Mutating a nanobody against thioredoxin

The target was thioredoxin: MSEHIHYVTDSNFEAEVLQAQTPVLVDYWAEWCGPCKMIAPILDDVAKEYAGKLKVAKLNIDENQETPAKFGIRGIPTLMLFKGGNVEATKVGALSKSQLTAFIDSNL

The starting nanobody, numbered sequentially rather than by an antibody scheme, was: QLQLVESGGGLVQAGGSLRLSCTASGSALIMGWFRQGPGKEREFVAVIDVVDGRKYYVDSVKGRFTISRDNAKNTLYLQMNSLKSEDTAVYYCAAADNPIVYEFYWGKGTRVTVSS

Computed backbone of the complex, before any changes:
């Protein structure tokens, strides 16, 4: 478990993501998802690199079904960037680190 | 569809070494190894970011395993040194270009048995 990754749930999503004072990148994942597991260490790197500028959160879709439905999550991994409580950008599928940092930087 | 063919598994004594290979039929942005031990779930072992060459490992194999790739052969390797009985598993190659769950392929696997 990375000390820079915030694990969120349906019950705390509003407070931890929508009301956050910094942008939040949410990773929708599941234990059975191979590509989710492949990008997990990349996300750990990004969370450390962007500390103070971006909050990186993970939501397990098997344990939390309301939030994925609300935001129309249809495939995993999905990375969704929130700014000021609004969806700023969405990227579906596993990404290389350079793709992930480009996605973040172009939407901050 | 991307095809993956693993090879290099076998029986080895504890403390020994093996090199696994995986040949991919197409391009990938991310390639990696997973393994499934007896009675266990499939677990992440290592991944290489093909774009920038960064390598990531599960903690239990750091310093012992090295993931690498030969771009010309489109072949992924896993060099496994200082093998332990807990490394006994079927090792699976994974590779894809921007994969989601349903576009993600596993190879057939190659068996590694570490004996004392």
């Amino acid at each position: 478990m990375s000390e820079h990754i915030h694990y969120v749930t349906d019950s705390n999503f509003e407070a931890e993501v929508l009301q956050a004072q910094t942008p939040v990148l949410v990773d929708y994942w599941a234990e059975w998802c191979g590509p989710c597991k492949m990008i997990a260490p990349i996300l750990d790197d990004v969370a450390k690199e962007y500390a103070g500028k971006l909050k990186v959160a993970k939501l397990n879709i098997d344990e939390n079904q309301e939030t994925p439905a609300k935001f129309g999550i249809r495939g995993i991994p999905t990375l969704m960037l929130f700014k000021g409580g609004n969806v700023e950008a969405t990227k579906v599928g596993a990404l290389s680190k350079s793709q992930l940092t480009a996605f973040i930087d172009s939407n901050l | 569809q991307l095809q993956l063919v693993e090879s290099g598994g076998g029986l080895v004594q504890a403390g020994g070494s093996l090199r696994l290979s995986c040949t991919a039929s197409g391009s990938a942005l991310i390639m990696g190894w997973f393994r499934q031990g007896p009675g266990k779930e499939r677990e992440f072992v290592a991944v290489i970011d093909v774009v920038d060459g960064r390598k990531y490992y599960v903690d239990s194999v750091k310093g012992r395993f090295t993931i690498s790739r030969d771009n010309a052969k489109n072949t992924l390797y896993l060099q496994m040194n200082s093998l332990k009985s807990e490394d006994t598993a079927v090792y699976y190659c994974a590779a894809a270009d921007n994969p989601i769950v349903y576009e993600f392929y596993w190879g057939k696997g190659t068996r590694v048995t570490v004996s004392s």

Everything said here about binding, structures and outcomes alike, was computed rather than measured.

The first variant, L29H in the binder's CDR1 loop, had weaker predicted binding than the start. Leu29 had only grazed target Gln99, whereas histidine packed against it and formed a hydrogen bond. Elsewhere, binder Pro99 lost its packing on target Pro35 and Ala94 and its backbone hydrogen bond to the latter, which may have outweighed the local gain.

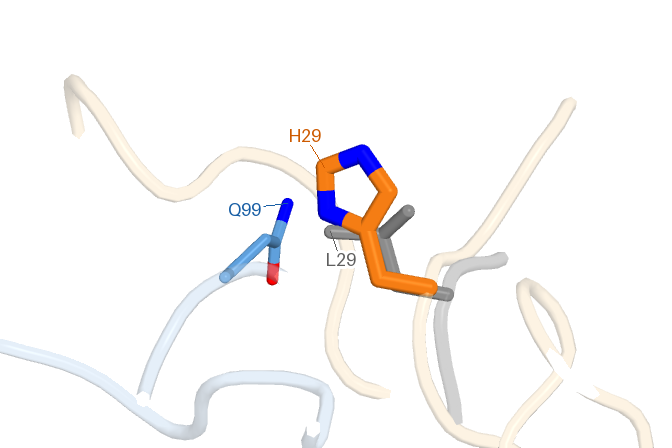
L29H beside target Gln99, with the old side chain in gray, the new one in orange and the target in blue. Only one of the repeated predictions is pictured each time, with dashes for its possible hydrogen bonds; some don't hold up in repeat predictions, and the text doesn't count them.

Y102N, in CDR3, improved predicted binding and became the parent sequence. Tyr102 had made no steady contact, while the smaller asparagine lightly touched the target's loop residues Ile76, Gly93 and Ala94. Binder Pro99 came away from target Pro35, and binder Val101 from target Trp32 and Cys33. The loop may have settled differently, but these contacts did not clearly explain the gain.

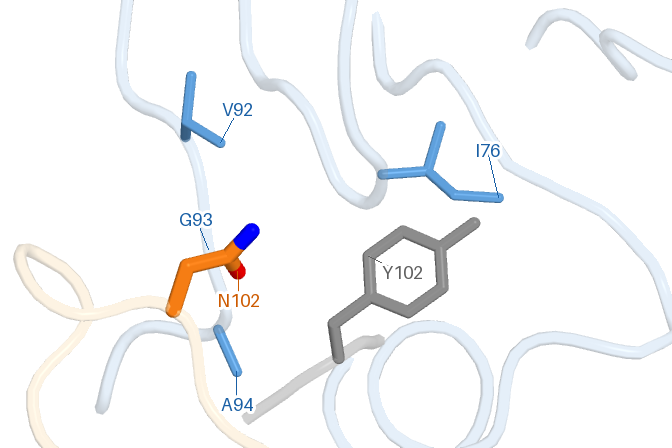
Y102N near target Ile76, Val92, Gly93 and Ala94, with the old binder laid onto the new pose.

A95F, at the base of CDR3, came out behind in the prediction. Like alanine, the phenylalanine only brushed target Met38, but its bulk seemed to shift the interface. Binder Ile30 traded target Ala94 for Ile42, and binder Phe44 reached target Pro41. Binder Phe34 and Val47 lost target Gly34 and Met38, respectively, and binder Glu41 approached the like charge of target Glu31.

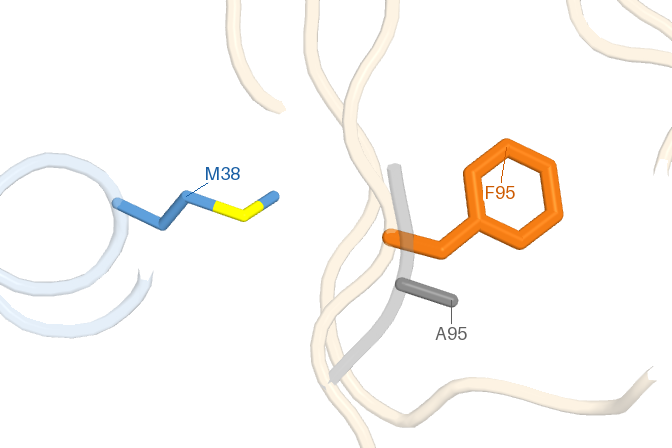
A95F beside target Met38.

Predicted binding was also reduced by I30V, in CDR1. Isoleucine had rested against target Met38, Ala94, Leu95 and Ser96, and valine, one carbon smaller, kept only Met38. New packing between binder Leu29 and target Gln99 apparently did not make up for the shorter reach.

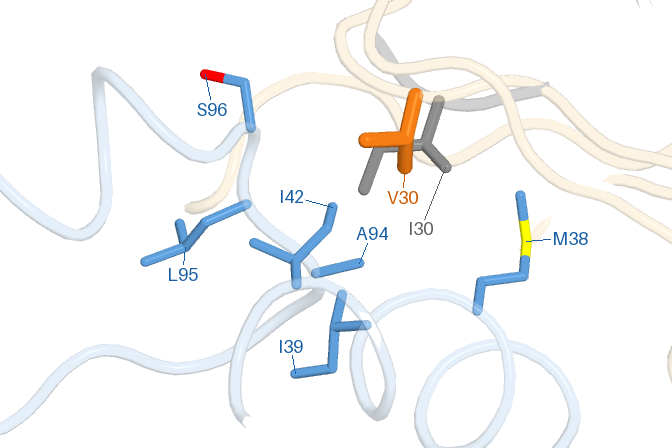
I30V among target Met38, Ile42, Ala94, Leu95 and Ser96.

L29N left predicted binding essentially unchanged and was not kept. Asparagine skimmed target Ser96 and Gln99, much as leucine had skimmed Gln99. Exchanging a hydrophobic side chain for a polar one of similar size probably mattered little because neither was closely engaged.

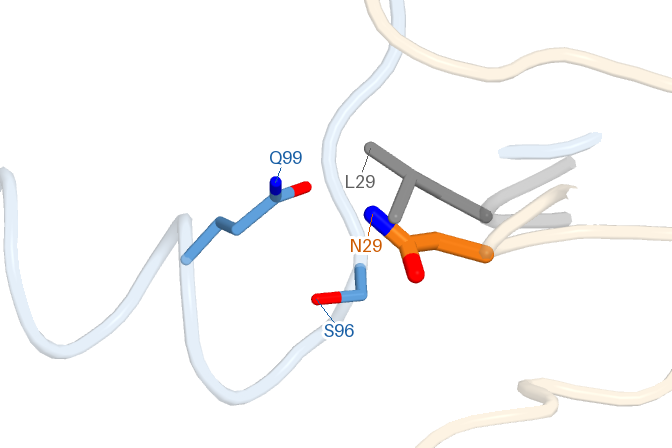
L29N beside target Ser96 and Gln99.

With I30L, predicted binding was stronger, and the mutation joined Y102N in the parent sequence. Leucine kept target Met38 but exchanged Ala94, Leu95 and Ser96 for Ile42. Binder Val101 gained a backbone hydrogen bond with target Ile76, while binder Ala94 loosened from target Met38. Leucine branches farther from the backbone than isoleucine, a shape that may better suit the hydrophobic pair Met38 and Ile42 on the target's helix.

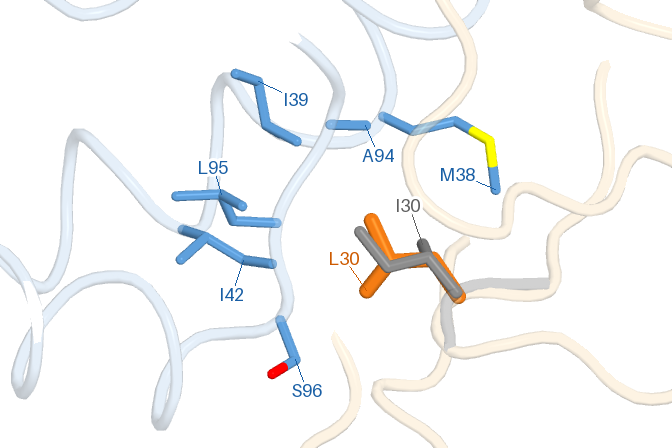
I30L among target Met38, Ile39, Ile42 and Ala94 to Ser96.

I100L, in CDR3, made no appreciable difference to predicted binding, so the parent sequence stayed. Ile100 had made glancing contacts with target Pro35, Gly75, Ile76, Val92 and Gly93, and leucine held none steadily. Binder Phe44 gained packing on target Lys37 as binder Val101 lost its hydrogen bond to target Ile76. The side chain at position 100 seemed to contribute little.

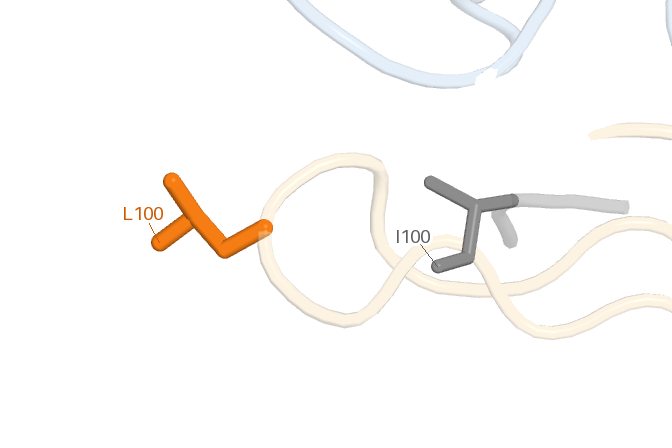
I100L with the old binder laid onto the new pose and no target residue near enough to draw.

Y56L, just after CDR2, made predicted binding much weaker. Tyrosine had laid its ring against Pro41 and Ile42 on the target's helix and hydrogen-bonded to Asp45. With leucine, the nanobody could not be placed reliably on the target. Leucine is hydrophobic but has neither a flat ring nor a hydroxyl, and either loss could have mattered.

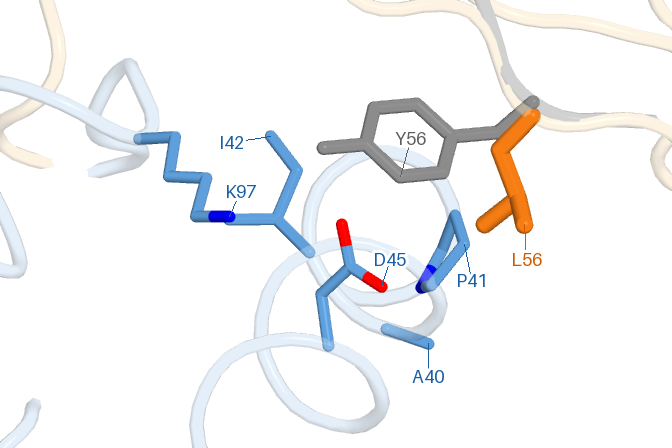
Y56L laid onto the parent's pose, near target Pro41, Ile42 and Asp45.

D49H, in CDR2, fell far behind in the prediction. Asp49 had packed against target Ser96 and hydrogen-bonded to the backbone of Lys97, where a target helix begins. A carboxylate suits the exposed backbone NH groups at such a helix end, and the bulkier, mostly neutral histidine probably could not imitate it. The variant had no dependable bound arrangement to inspect.

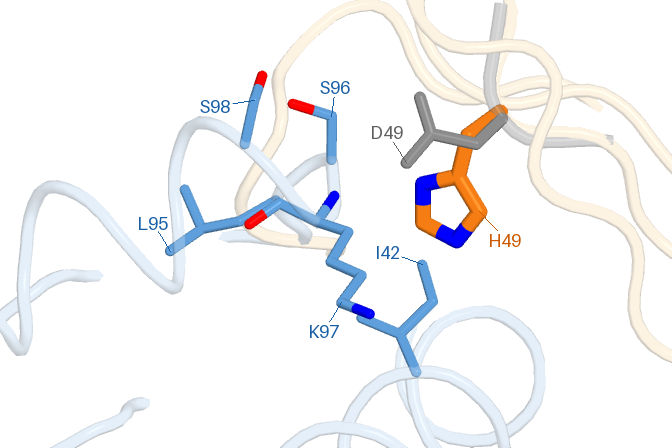
D49H laid onto the parent's pose, near target Ser96, Lys97 and Ser98.

A94I, at the base of the binder's CDR3, sharply reduced predicted binding. The alanine had only just reached target Met38, whereas isoleucine packed against both Gly34 and Met38. The added contacts did not explain the loss, although a branched side chain here might have crowded the fit against the helix.

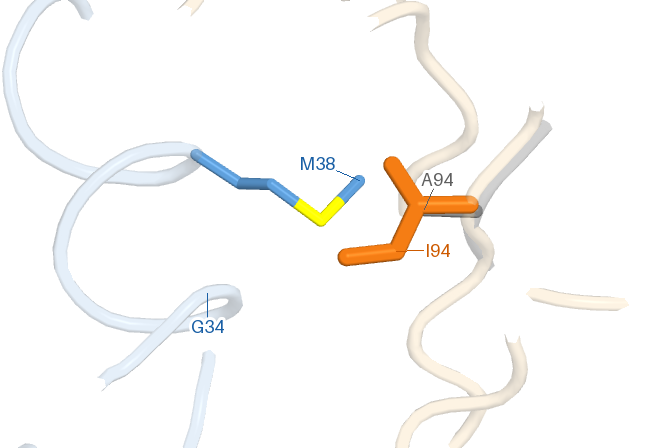
Binder mutation A94I beside target Gly34 and Met38.

L30F gave much weaker predicted binding. Leucine had fitted against target Met38 and Ile42, but with phenylalanine no convincing complex emerged. Since the ring is also hydrophobic, its size or rigid shape was the likely difficulty.

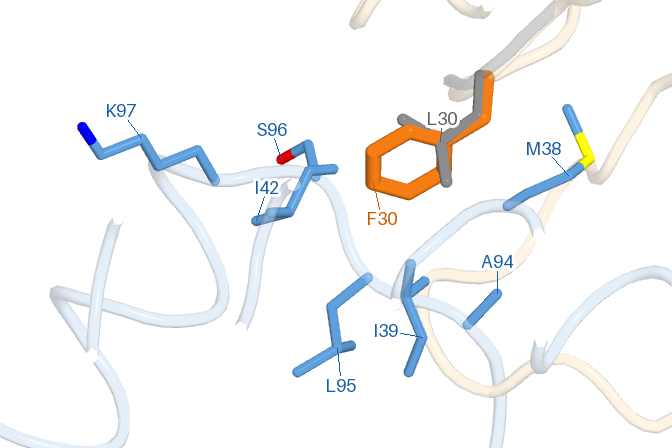
L30F laid onto the parent's pose, among target Met38, Ile42 and Ala94 to Lys97.

L30N likewise came out far behind in the prediction, with the binder's placement uncertain. Asparagine is close to leucine in size, but it would bring a polar amide to the nonpolar target Met38 and Ile42. Taken together, the variants at this position suggested a need for an aliphatic side chain of leucine's size.

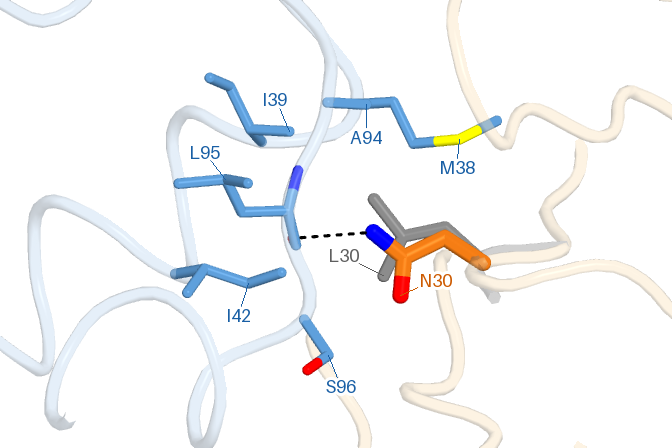
L30N among target Met38, Ile39, Ile42 and Leu95.

Predicted binding dropped steeply with D49L, and no trustworthy pose was found. Leucine roughly shares aspartate's branched outline, but its side chain cannot accept a hydrogen bond from the backbone of target Lys97. This suggested that Asp49 supplied more than packing against target Ser96.

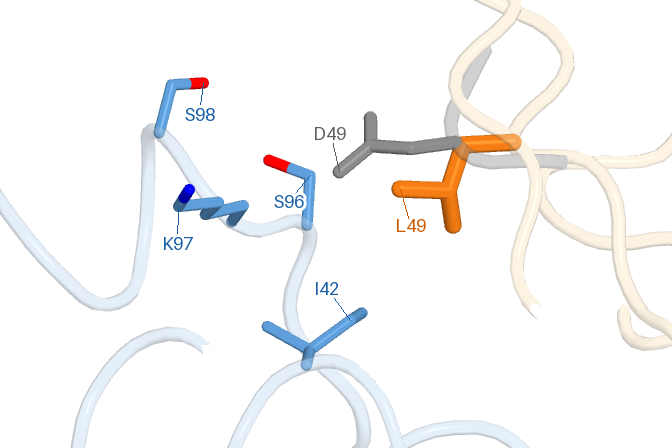
D49L near target Ile42, Ser96, Lys97 and Ser98.

Y56K greatly weakened predicted binding. In principle lysine could form a salt bridge with target Asp45, tyrosine's hydrogen-bond partner, yet the variant settled into no reliable position. A flexible, charged chain was probably a poor substitute for a ring covering target Pro41 and Ile42.

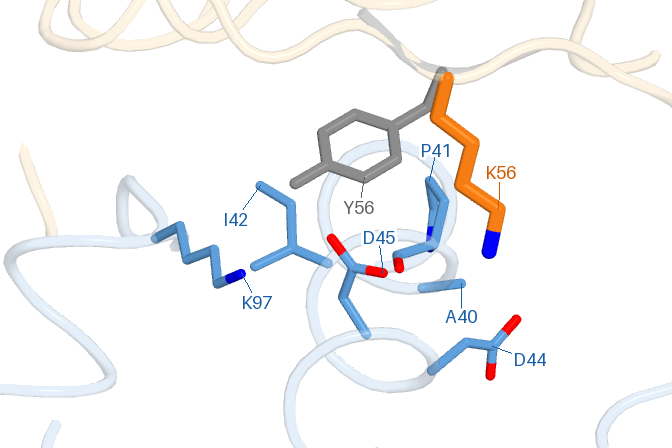
Y56K laid onto the parent's pose, near target Pro41, Ile42, Asp44 and Asp45.

F104M, toward the end of CDR3, came out ahead in the prediction and was added to the parent sequence. Methionine touched the same target residues as phenylalanine had: Gly34, Pro35 and Met38. Nearby, binder Ala96 gained packing on target Pro35, and binder Asn98 met target Gly93 and hydrogen-bonded to the backbone of target Ala94, although binder Val101 lost its backbone bond to target Ile76. The flexible methionine may have let the loop seat better while covering the same patch.

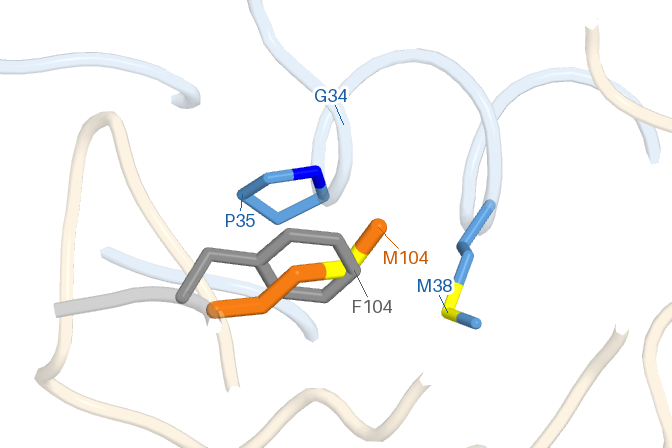
F104M against target Gly34, Pro35 and Met38.

V47L, in the strand leading into CDR2, left predicted binding far weaker. Valine had contacted target Met38, and leucine reached Ile42 as well, so the contacts alone did not account for the result. One possibility was that the longer side chain competed for room with binder Leu30, which used the same two residues.

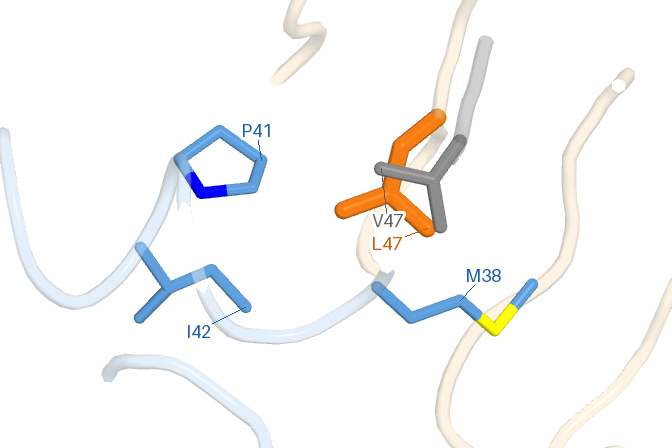
V47L near target Met38, Pro41 and Ile42.

The binder mutation A94Y severely reduced predicted binding. Where alanine had lightly touched target Met38, the large tyrosine left the complex without a well-defined arrangement. Together with A94I, this pointed to a tight space that favored a small residue.

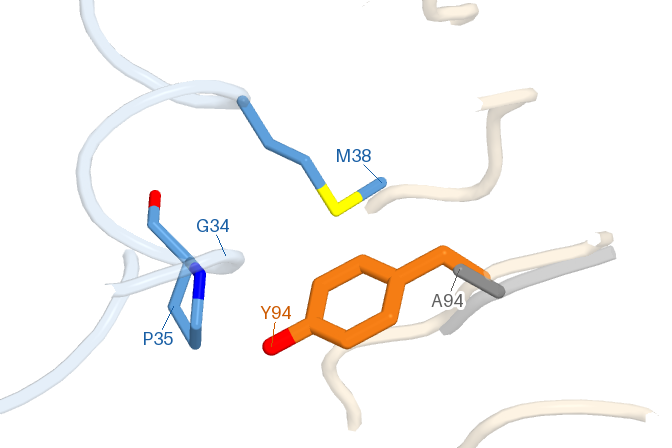
Binder mutation A94Y near target Gly34, Pro35 and Met38.

Y56I trailed the parent sequence by a wide margin in the prediction and yielded no credible pose. Isoleucine could not reproduce tyrosine's hydrogen bond to target Asp45, and its short, branched shape probably covered target Pro41 and Ile42 less well.

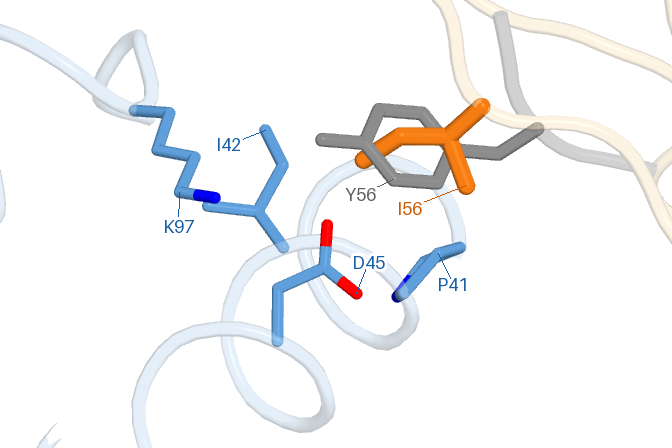
Y56I near target Pro41, Ile42, Asp45 and Lys97.

With Y56W, predicted binding was weaker, though the loss was smaller than for the other replacements of Tyr56. Tryptophan preserved the packing on target Pro41 and Ile42 and the hydrogen bond to Asp45, and also reached Lys97. Binder Phe44 gained target Pro41, but binder Val51, Ala96 and Asn98 lost their packing on target Ser96, Pro35 and Gly93, respectively. An aromatic hydrogen-bond donor seemed to suit the site, with the larger ring perhaps displacing other parts of the interface.

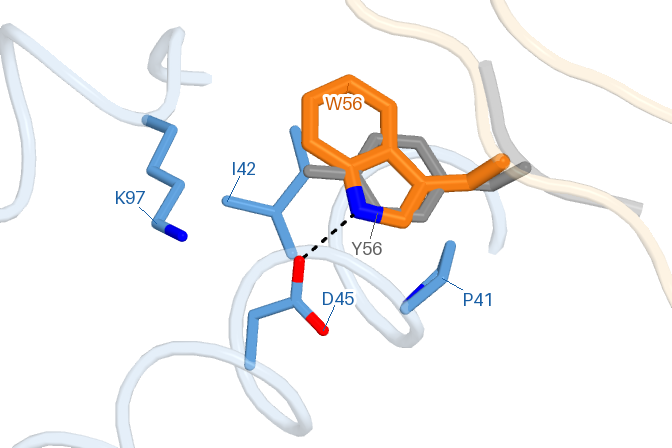
Y56W near target Pro41, Ile42, Asp45 and Lys97.

The best design was therefore I30L+Y102N+F104M, with much stronger predicted binding than the start and a confidently modelled interface. Its sequence was: QLQLVESGGGLVQAGGSLRLSCTASGSALLMGWFRQGPGKEREFVAVIDVVDGRKYYVDSVKGRFTISRDNAKNTLYLQMNSLKSEDTAVYYCAAADNPIVNEMYWGKGTRVTVSS

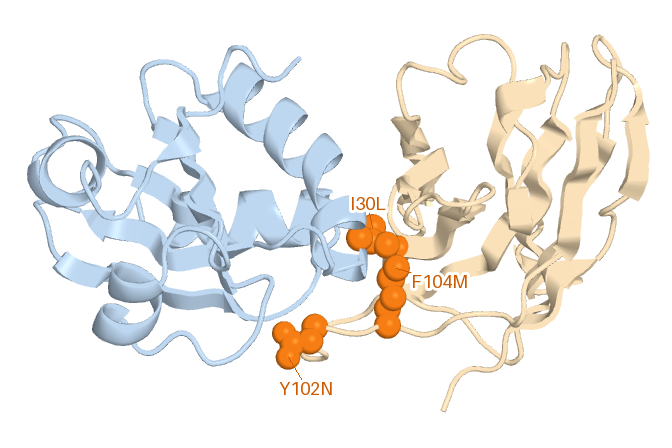
The final complex, with the target in pale blue, the binder in pale orange and the side chains that differ from the start as orange spheres.

Against this target, the predictions favored a closely fitted hydrophobic surface over the helical stretch from Gly34 to Ile42. Binder Leu30, Phe34, Val47 and Met104 all converged on target Met38. Leucine did best of the residues tried at position 30, methionine outdid phenylalanine at 104, and valine was preferred to leucine at 47.

Around that patch they favored two anchors: tyrosine at binder position 56, covering target Pro41 and Ile42 while bonding to Asp45, and aspartate at 49, bonding to the backbone of target Lys97. The target's loops were met by small polar residues in CDR3. In the final model, binder Asn102 packed against target Trp32 and hydrogen-bonded to the backbone of Ile76, while binder Asn98 bonded to the backbone of target Ala94 and to Gln99 in the adjoining helix.

The predictions disfavored added bulk at binder positions 47, 94 and 95, a smaller, aromatic or polar residue at 30, and every replacement tried for Asp49 or Tyr56. Position 29 tolerated asparagine but not histidine, and position 100 tolerated leucine without benefit. Extra contacts at a mutated residue often came with weaker predicted binding, so the favored side chains were those that appeared to fit without disturbing the rest of the interface.